Sequence variants of a minibinder against a Streptomyces MarR family regulator

The target was a MarR family winged helix-turn-helix transcriptional regulator from Streptomyces.

Target sequence: MTLVEAGLRYLPLGYDLRRGVDDGMTADGFSLARTKVLQVLDRRGTVRQSVLAQELGQAPRSVTQSVEALEREGLVEWTADPHDGRSKLVRLAPEGAKALAAGTAAGEQVLREVFDALRAALSGAARPAAT

Starting binder sequence: PSEEERRRRLKEVLKDVIDNGPPLLRFFRDDEFLDELVDVALQIIDSSGSAEEAIDRFYEFADAQPSILIRIFLNLFGFALAVYLLREEEARRQ

A model of the two together, with the target as the first chain:
């Protein structure tokens, strides 16, 4: 396998990794995508939905759907932008802060489990070394 | 180069890939884990007749793992192995 072929395998892995962690979190009722939305709002405070989409690197439609779902759950709030009534200003609700903490813990647990399992796989493959 | 220098160079490439790759890789910036990964990678390199064979064998090890997340993480480090071997070839041209 050449470096170019390795690079072609590498390109989708960021997306695949995000999806795999999200699948693990979904088993516990959480989502990486939703938790990252809440995280940006916690860090930035009130922002335009378009700025939120830009920060997340996501299509505007995807962010709109996420914000609407989070708003229905009471995790975020929005108001019309006073300078542009077509724009939404989005912020974290109090219950959103609790959901962020729970989602963060779920994501960290998935990664910790992967780390432990990966070390076990490496130990099974390695021969004793003069460490 | 000495074995200690080979280990150091490969470990530096692994750290570079972690630092410049997907943010979730930061959980693997652990010296003991990286030493374990270097051990496996060097065993594969030393038993291979070429850089391309070593890279193939590392990806075969990665793709044999039962967990999709483990396969994904090892595939990310397979790219680091390919970068390391390219840098070693470039260094030999000097």
């Amino acid at each position: 396998m050449t470096l170019v072929e390795a690079g072609l395998r590498y390109l989708p892995l960021g997306y695949d990794l995000r999806r795999g962690v999200d699948d693990g979190m979904t088993a516990d009722g959480f989502s990486l995508a939703r938790t990252k939305v809440l995280q940006v709002l916690d860090r930035r405070g009130t922002v335009r939905q378009s700025v939120l989409a830009q920060e997340l690197g996501q299509a505007p439609r995807s962010v709109t759907q996420s914000v609407e779902a989070l708003e229905r759950e009471g995790l975020v709030e929005w108001t019309a932008d006073p300078h542009d009534g077509r724009s939404k200003l989005v912020r974290l609700a109090p219950e959103g802060a609790k959901a962020l903490a729970a989602g963060t813990a779920a994501g960290e647990q998935v990664l910790r489990e992967v780390f432990d399992a990966l070390r076990a796989a490496l130990s099974g493959a390695a021969r004793p070394a003069a460490t | 180069p000495s074995e200690e220098e080979r280990r150091r160079r490969l470990k530096e490439v692994l750290k570079d890939v972690i630092d410049n790759g997907p943010p979730l890789l930061r959980f693997f910036r652990d010296d003991e884990f990286l030493d374990e990964l270097v051990d496996v990678a060097l065993q594969i390199i030393d038993s291979s007749g070429s850089a391309e064979e070593a890279i193939d064998r590392f990806y075969e090890f990665a793709d044999a793992q039962p967990s999709i997340l483990i396969r994904i993480f090892l595939n990310l480090f397979g790219f680091a192995l390919a970068v390391y071997l390219l840098r070693e070839e470039e260094a030999r041209r000097q």

All structures were computed, and every effect on binding is a prediction drawn from them, not a measurement.

With V40L, predicted binding came out weaker than for the parent sequence (the best design so far, here the starting binder). Val40, in binder helix 3, lay against target Leu122 and Ala125, and leucine reached the same residues. The longer side chain gained no partner and may have crowded a site that valine already filled.

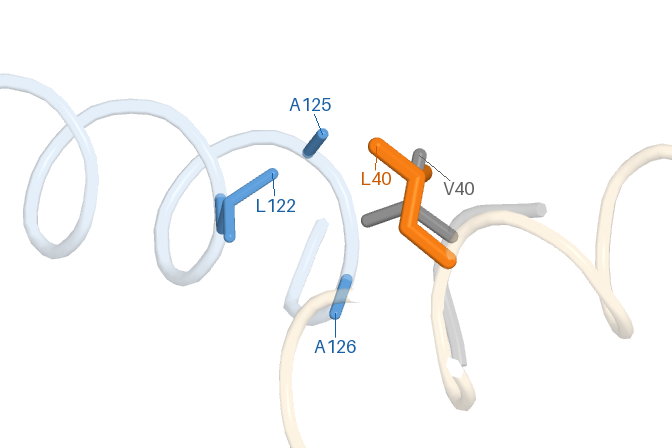
V40L beside target Leu122, Ala125 and Ala126, with the old side chain in gray, the new one in orange and target residues in blue. Throughout, dashed lines are the polar contacts of just the one model drawn; some don't hold up in repeat predictions, and the text doesn't count them.

Predicted binding by the L76F variant surpassed that of the parent sequence. Leu76, in binder helix 5, contacted target Tyr10 and Leu13; phenylalanine kept both and extended to Leu17. The ring probably covered this hydrophobic face of the target helix more fully. L76F was carried forward.

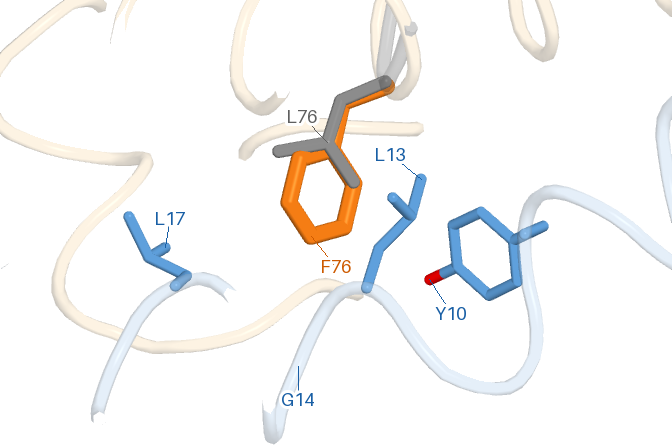
L76F with target Tyr10, Leu13, Gly14 and Leu17.

The modeled complex with the Q43Y/E52F/F76W variant was bound far less tightly than that of the parent sequence. Binder Gln43 had hydrogen-bonded to the backbone of target Ala125 and Arg127, Glu52 had engaged target Met1, and Phe76 had covered target Tyr10, Leu13 and Leu17. The variant could not be placed reliably on the target, and the loss could not be assigned to any one of the bulkier aromatic residues.

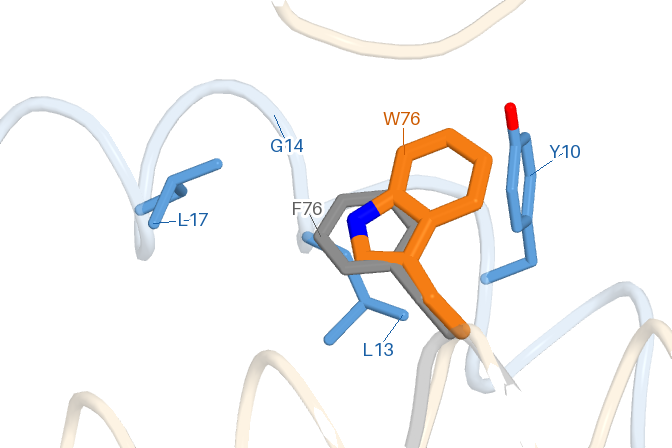
F76W overlaid on the parent pose, with target Tyr10, Leu13, Gly14 and Leu17.

E32K/L37K/Y59R in the binder was expected to lower affinity sharply. In the parent sequence, Glu32 formed a salt bridge with target Arg119, Leu37 touched target Leu122, and Tyr59 rested on target Met1, Ala6 and Arg9. No dependable binding mode emerged for the variant. New positive charges near target arginines and lost hydrophobic packing could both have contributed.

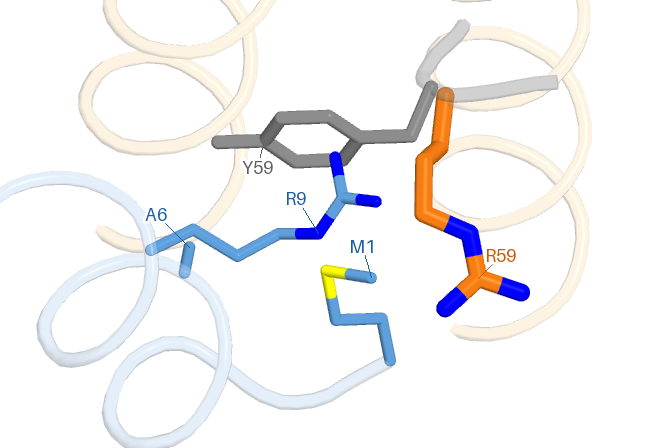
Y59R overlaid on the parent pose, with target Met1, Ala6 and Arg9.

When the binder acquired Y59I alone, the complex was predicted to be far less stable. Its geometry was uncertain, leaving the isoleucine contacts unknown. A short, branched side chain in binder helix 4 presumably could not span target Met1, Ala6 and Arg9 as the tyrosine ring had.

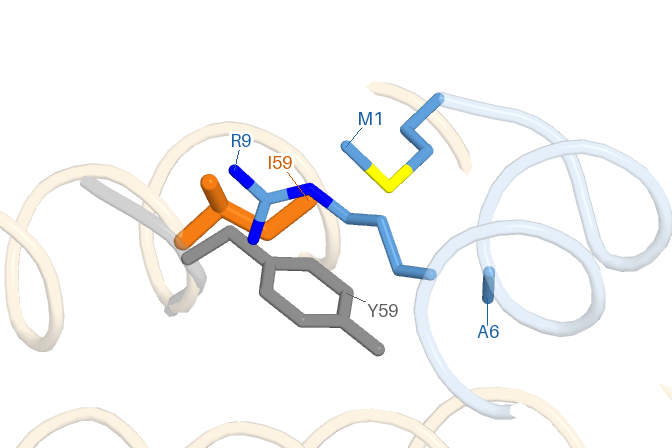
Y59I overlaid on the parent pose, with target Met1, Ala6 and Arg9.

Given E52D, binding was expected to be essentially unaltered. Both acidic residues, in binder helix 4, lay against target Met1 and shared a backbone-to-backbone hydrogen bond with it. Such a bond needs no particular side chain, which may explain the tolerance. Glu52 was retained.

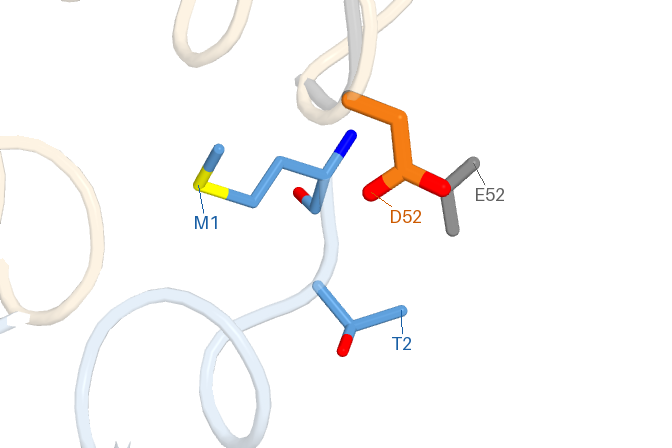
E52D with target Met1 and Thr2.

With F73V, computed binding came out stronger than for the parent sequence. Phe73, in binder helix 5, had contacted target Leu17, Leu111 and Val114, whereas valine met target Leu118. Binder Pro22 also gained contact with target Gly14, and binder Phe28 with target Leu111. Removing the ring may have let neighboring parts of the binder settle closer. F73V was carried forward.

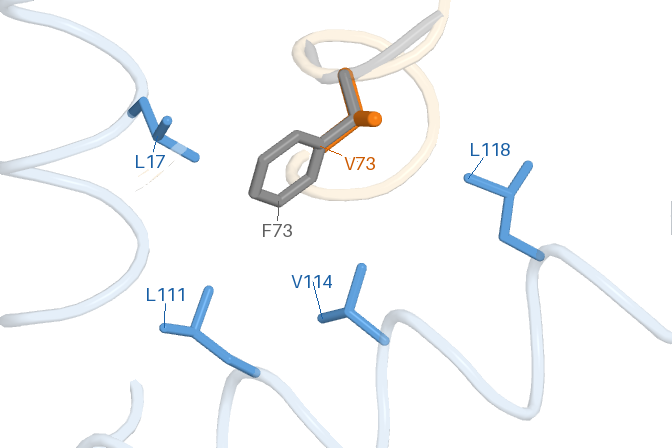
F73V with target Leu17, Leu111, Val114 and Leu118.

Modeled binding by the I72V variant resembled that of the parent sequence. Valine in binder helix 5 preserved the contacts with target Asp16 and Leu17, and binder Leu69 now also reached Leu17. The extra methyl group of isoleucine appeared dispensable, but the mutation was not kept.

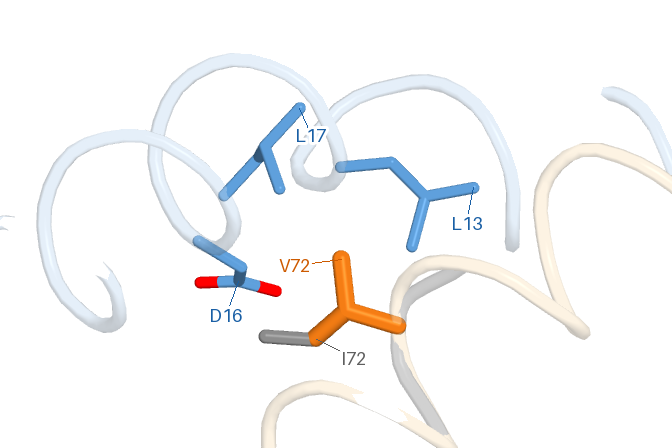
I72V with target Leu13, Asp16 and Leu17.

The target and the L24F variant were predicted to associate far less tightly than the parent complex. Leu24, in binder helix 2, had nestled against target Leu17, Arg18 and Val21, while phenylalanine made no consistent target contact. Binder Phe28 and Val73 lost target Leu111 and Leu118, respectively, and binder Gln43 lost its hydrogen bond to target Ala125, although binder Phe61 gained target Ala121. The ring probably did not fit and shifted the wider interface.

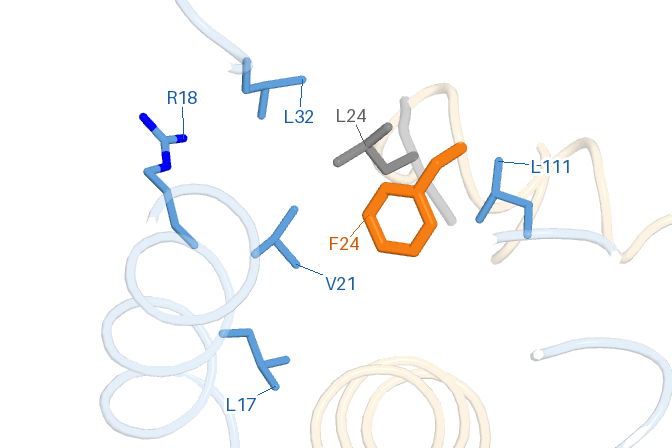
L24F with target Leu17, Arg18, Val21, Leu32 and Leu111.

E36F/F76Y/L86V in the binder was expected to reduce affinity greatly. The mutations removed the salt bridge from Glu36 to target Arg119, added a hydroxyl to the ring facing target Tyr10, Leu13 and Leu17, and shortened the side chain touching target Leu3. Any of these could have been costly, and no trustworthy arrangement of the complex was available to distinguish them.

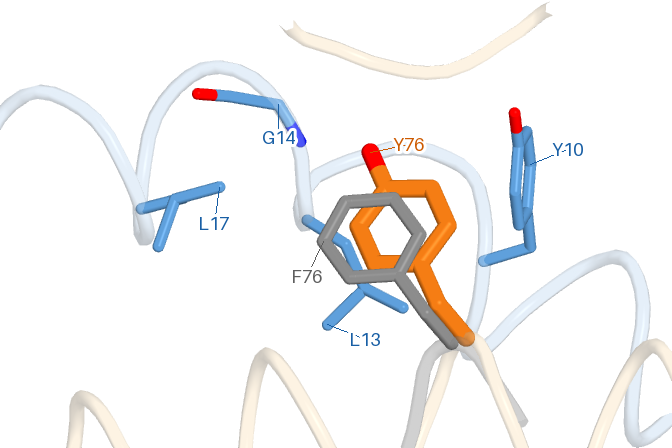
F76Y overlaid on the parent pose, with target Tyr10, Leu13, Gly14 and Leu17.

Once the binder carried Q65H, the computed complex was far less stable. Gln65, in a binder loop, had only grazed target Ala121, and the variant had no well-defined position on the target. So slight a contact did not explain so large a loss.

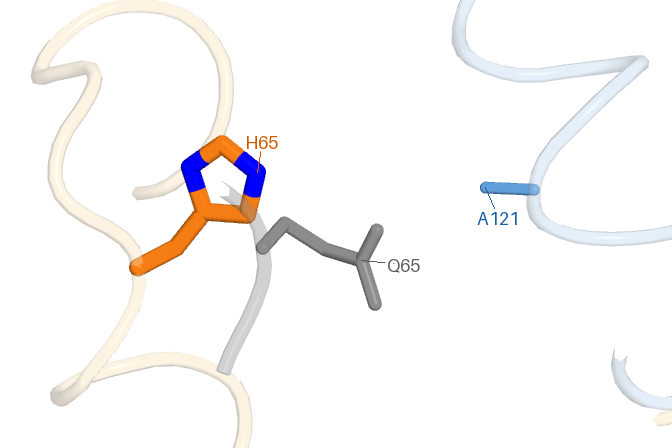
Q65H overlaid on the parent pose, with target Ala121.

Given F33W, predicted binding was greatly diminished. Phe33, in binder helix 3, had sat among target Phe115, Leu118 and Leu122. The tryptophan variant could not be positioned with confidence, which suggested that this hydrophobic site accommodated a phenyl ring but not the larger indole.

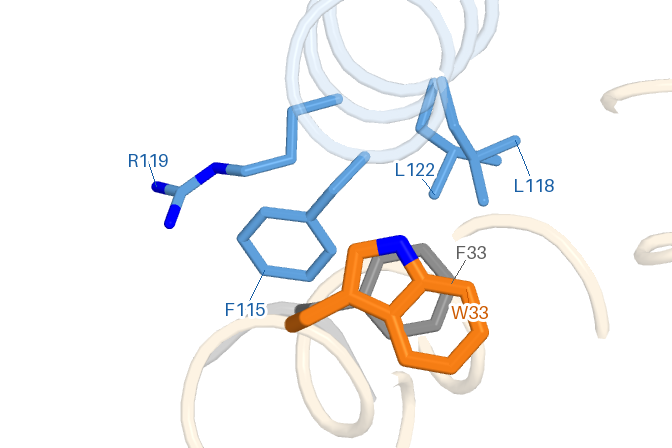
F33W with target Phe115, Leu118, Arg119 and Leu122.

With L69H, modeled binding came out far weaker than for the parent sequence. Leu69, in binder helix 5, had bridged target Gly20 and Val114. The histidine contacts could not be established, but a rigid, polar ring was probably a poor match for this nonpolar surface.

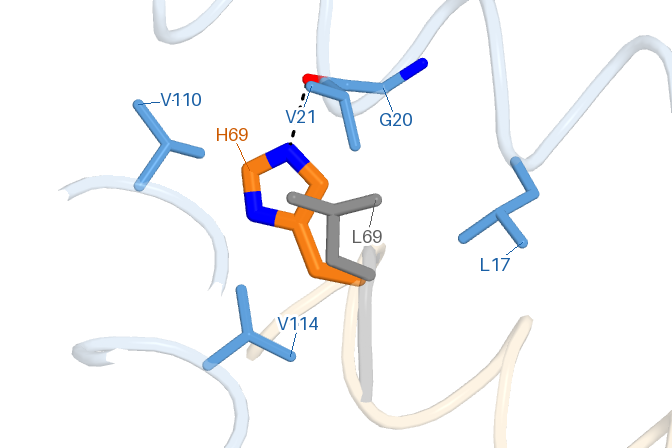
L69H with target Leu17, Gly20, Val21, Val110 and Val114.

Predicted binding by the F33R/I55M/A82V variant trailed that of the parent sequence by a wide margin. Binder Phe33 had contacted target Phe115, Leu118 and Leu122, while Ile55 and Ala82 had touched target Met1 and Leu3, respectively. No reliable complex was obtained. A charge in the hydrophobic site of Phe33 was a plausible cause, although the other mutations were not tested separately.

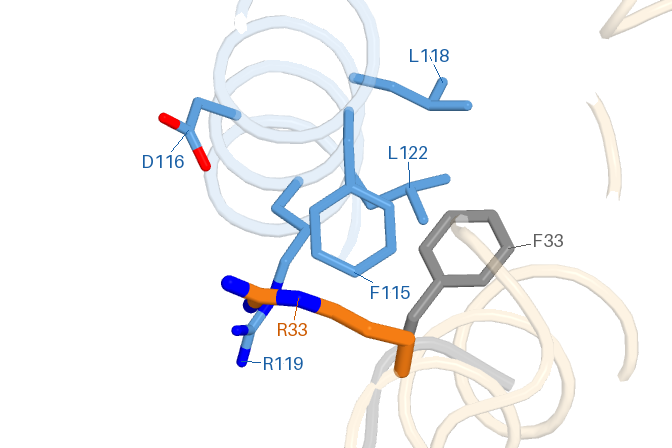
F33R overlaid on the parent pose, with target Phe115, Asp116, Leu118, Arg119 and Leu122.

The modeled complex with the I68D/I70V/L86N variant was bound more tightly than that of the parent sequence. All three positions lay in binder helix 5. Residue 68 had no persistent target contact before or after, Val70 kept target Leu118 but released Ala117, and Asn86 still touched target Leu3. Elsewhere, binder Phe61 gained target Ala121 and binder Phe27 lost target Phe115. Shedding unneeded hydrophobic surface may have helped, but the contacts gave no clear explanation and no single mutation could be credited. All three were carried forward.

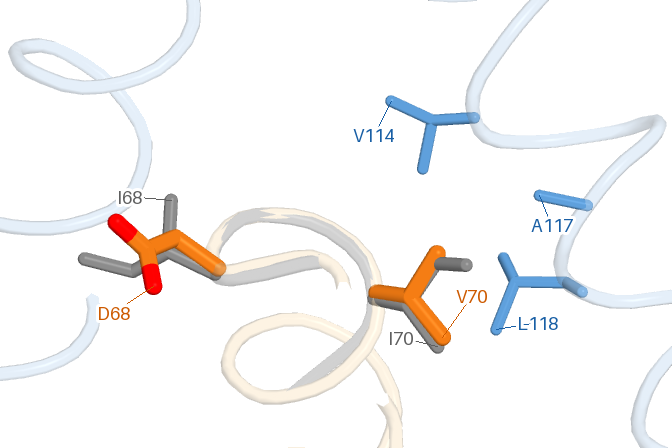
I70V and I68D with target Val114, Ala117 and Leu118.

F27Y in the binder was expected to leave affinity about the same. Phe27, in helix 2, lay against target Leu111 and Arg112; tyrosine kept both and added target Phe115. The site apparently tolerated a hydroxyl, but the extra contact brought no clear benefit, and Phe27 was retained.

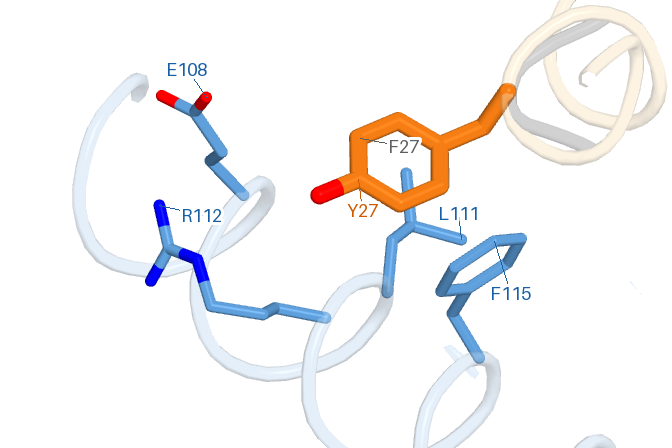
F27Y with target Glu108, Leu111, Arg112 and Phe115.

When the binder acquired Q43D, the complex was predicted to be about as stable as before. Gln43, in binder helix 3, had touched target Ala126 and Arg127 and hydrogen-bonded to the Arg127 backbone. Aspartate made no lasting contact, while binder Leu24 gained target Arg18. The link to this target loop seemed to contribute little, or its loss was offset. The mutation was not kept.

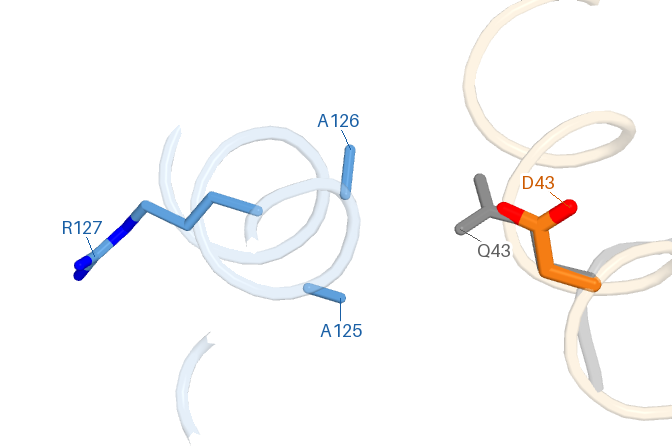
Q43D with target Ala125, Ala126 and Arg127.

Given F76I, expected binding was essentially unchanged. Isoleucine held target Tyr10 and Leu13 but not Leu17, which binder Leu25 also lost. Meanwhile, binder Val70 gained target Ala117 and binder Phe79 gained target Leu3, perhaps in compensation. A ring reaching Leu17 therefore appeared unnecessary in this background, though Phe76 was retained.

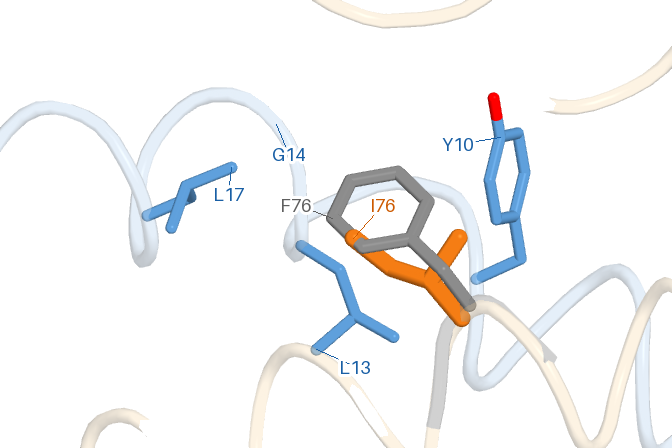
F76I with target Tyr10, Leu13, Gly14 and Leu17.

With E52Y, predicted binding came out about equal to that of the parent sequence. Tyrosine lay against target Thr2 instead of Met1, yet the backbone hydrogen bond to Met1 persisted. As with E52D, the main chain seemed to matter more than the side chain, and the mutation was not kept.

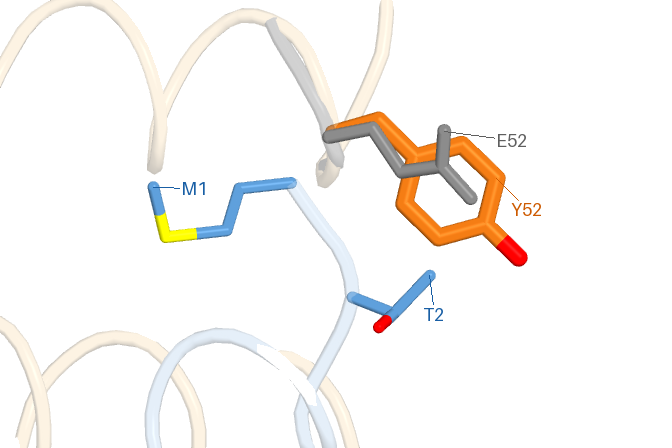
E52Y with target Met1 and Thr2.

The best design overall carried I68D/I70V/F73V/L76F/L86N. Its interface was modeled with confidence, and its predicted binding was far better than that of the starting binder.

Final binder sequence: PSEEERRRRLKEVLKDVIDNGPPLLRFFRDDEFLDELVDVALQIIDSSGSAEEAIDRFYEFADAQPSDLVRIVLNFFGFALAVYLNREEEARRQ

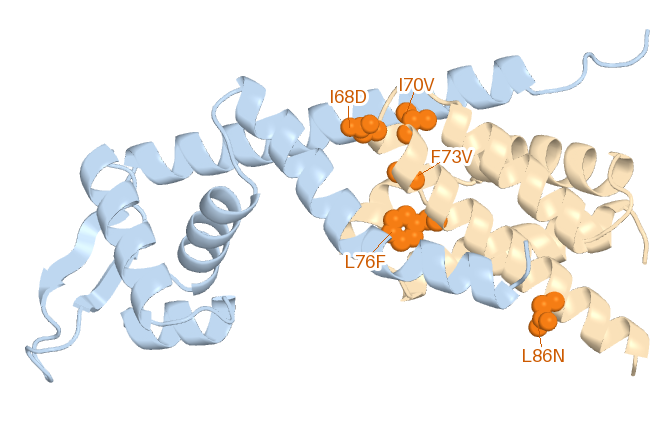
The final complex, with the target in pale blue, the binder in pale orange and side chains that differ from the start as orange spheres.

Overall, the predictions favored closely fitted nonpolar side chains against two helical stretches of the target, Leu3 to Val21 and Leu111 to Ala125. Along the first, they favored binder Tyr59 against target Met1, Ala6 and Arg9, binder Leu24 against target Leu17 and Val21, and phenylalanine or isoleucine at binder position 76 against target Tyr10 and Leu13. Along the second, they favored binder Phe33 among target Phe115, Leu118 and Leu122, with compact valines at binder positions 40 and 73. Binder Leu69 spanned both stretches. Salt bridges from binder Glu32 and Glu36 to target Arg119, and from binder Asp63 to target Arg9, accompanied this packing, although none was tested alone.

Binder positions 27, 43, 52 and 72 tolerated the single mutations tried, and polar residues at 68 and 86 were favored in combination with Val70. The predictions disfavored extra bulk at binder positions 24, 33 and 40, loss of the ring at 59, and histidine at 65 or 69. Variants that introduced positive charges at hydrophobic contacts also fared poorly, though always with several mutations at once.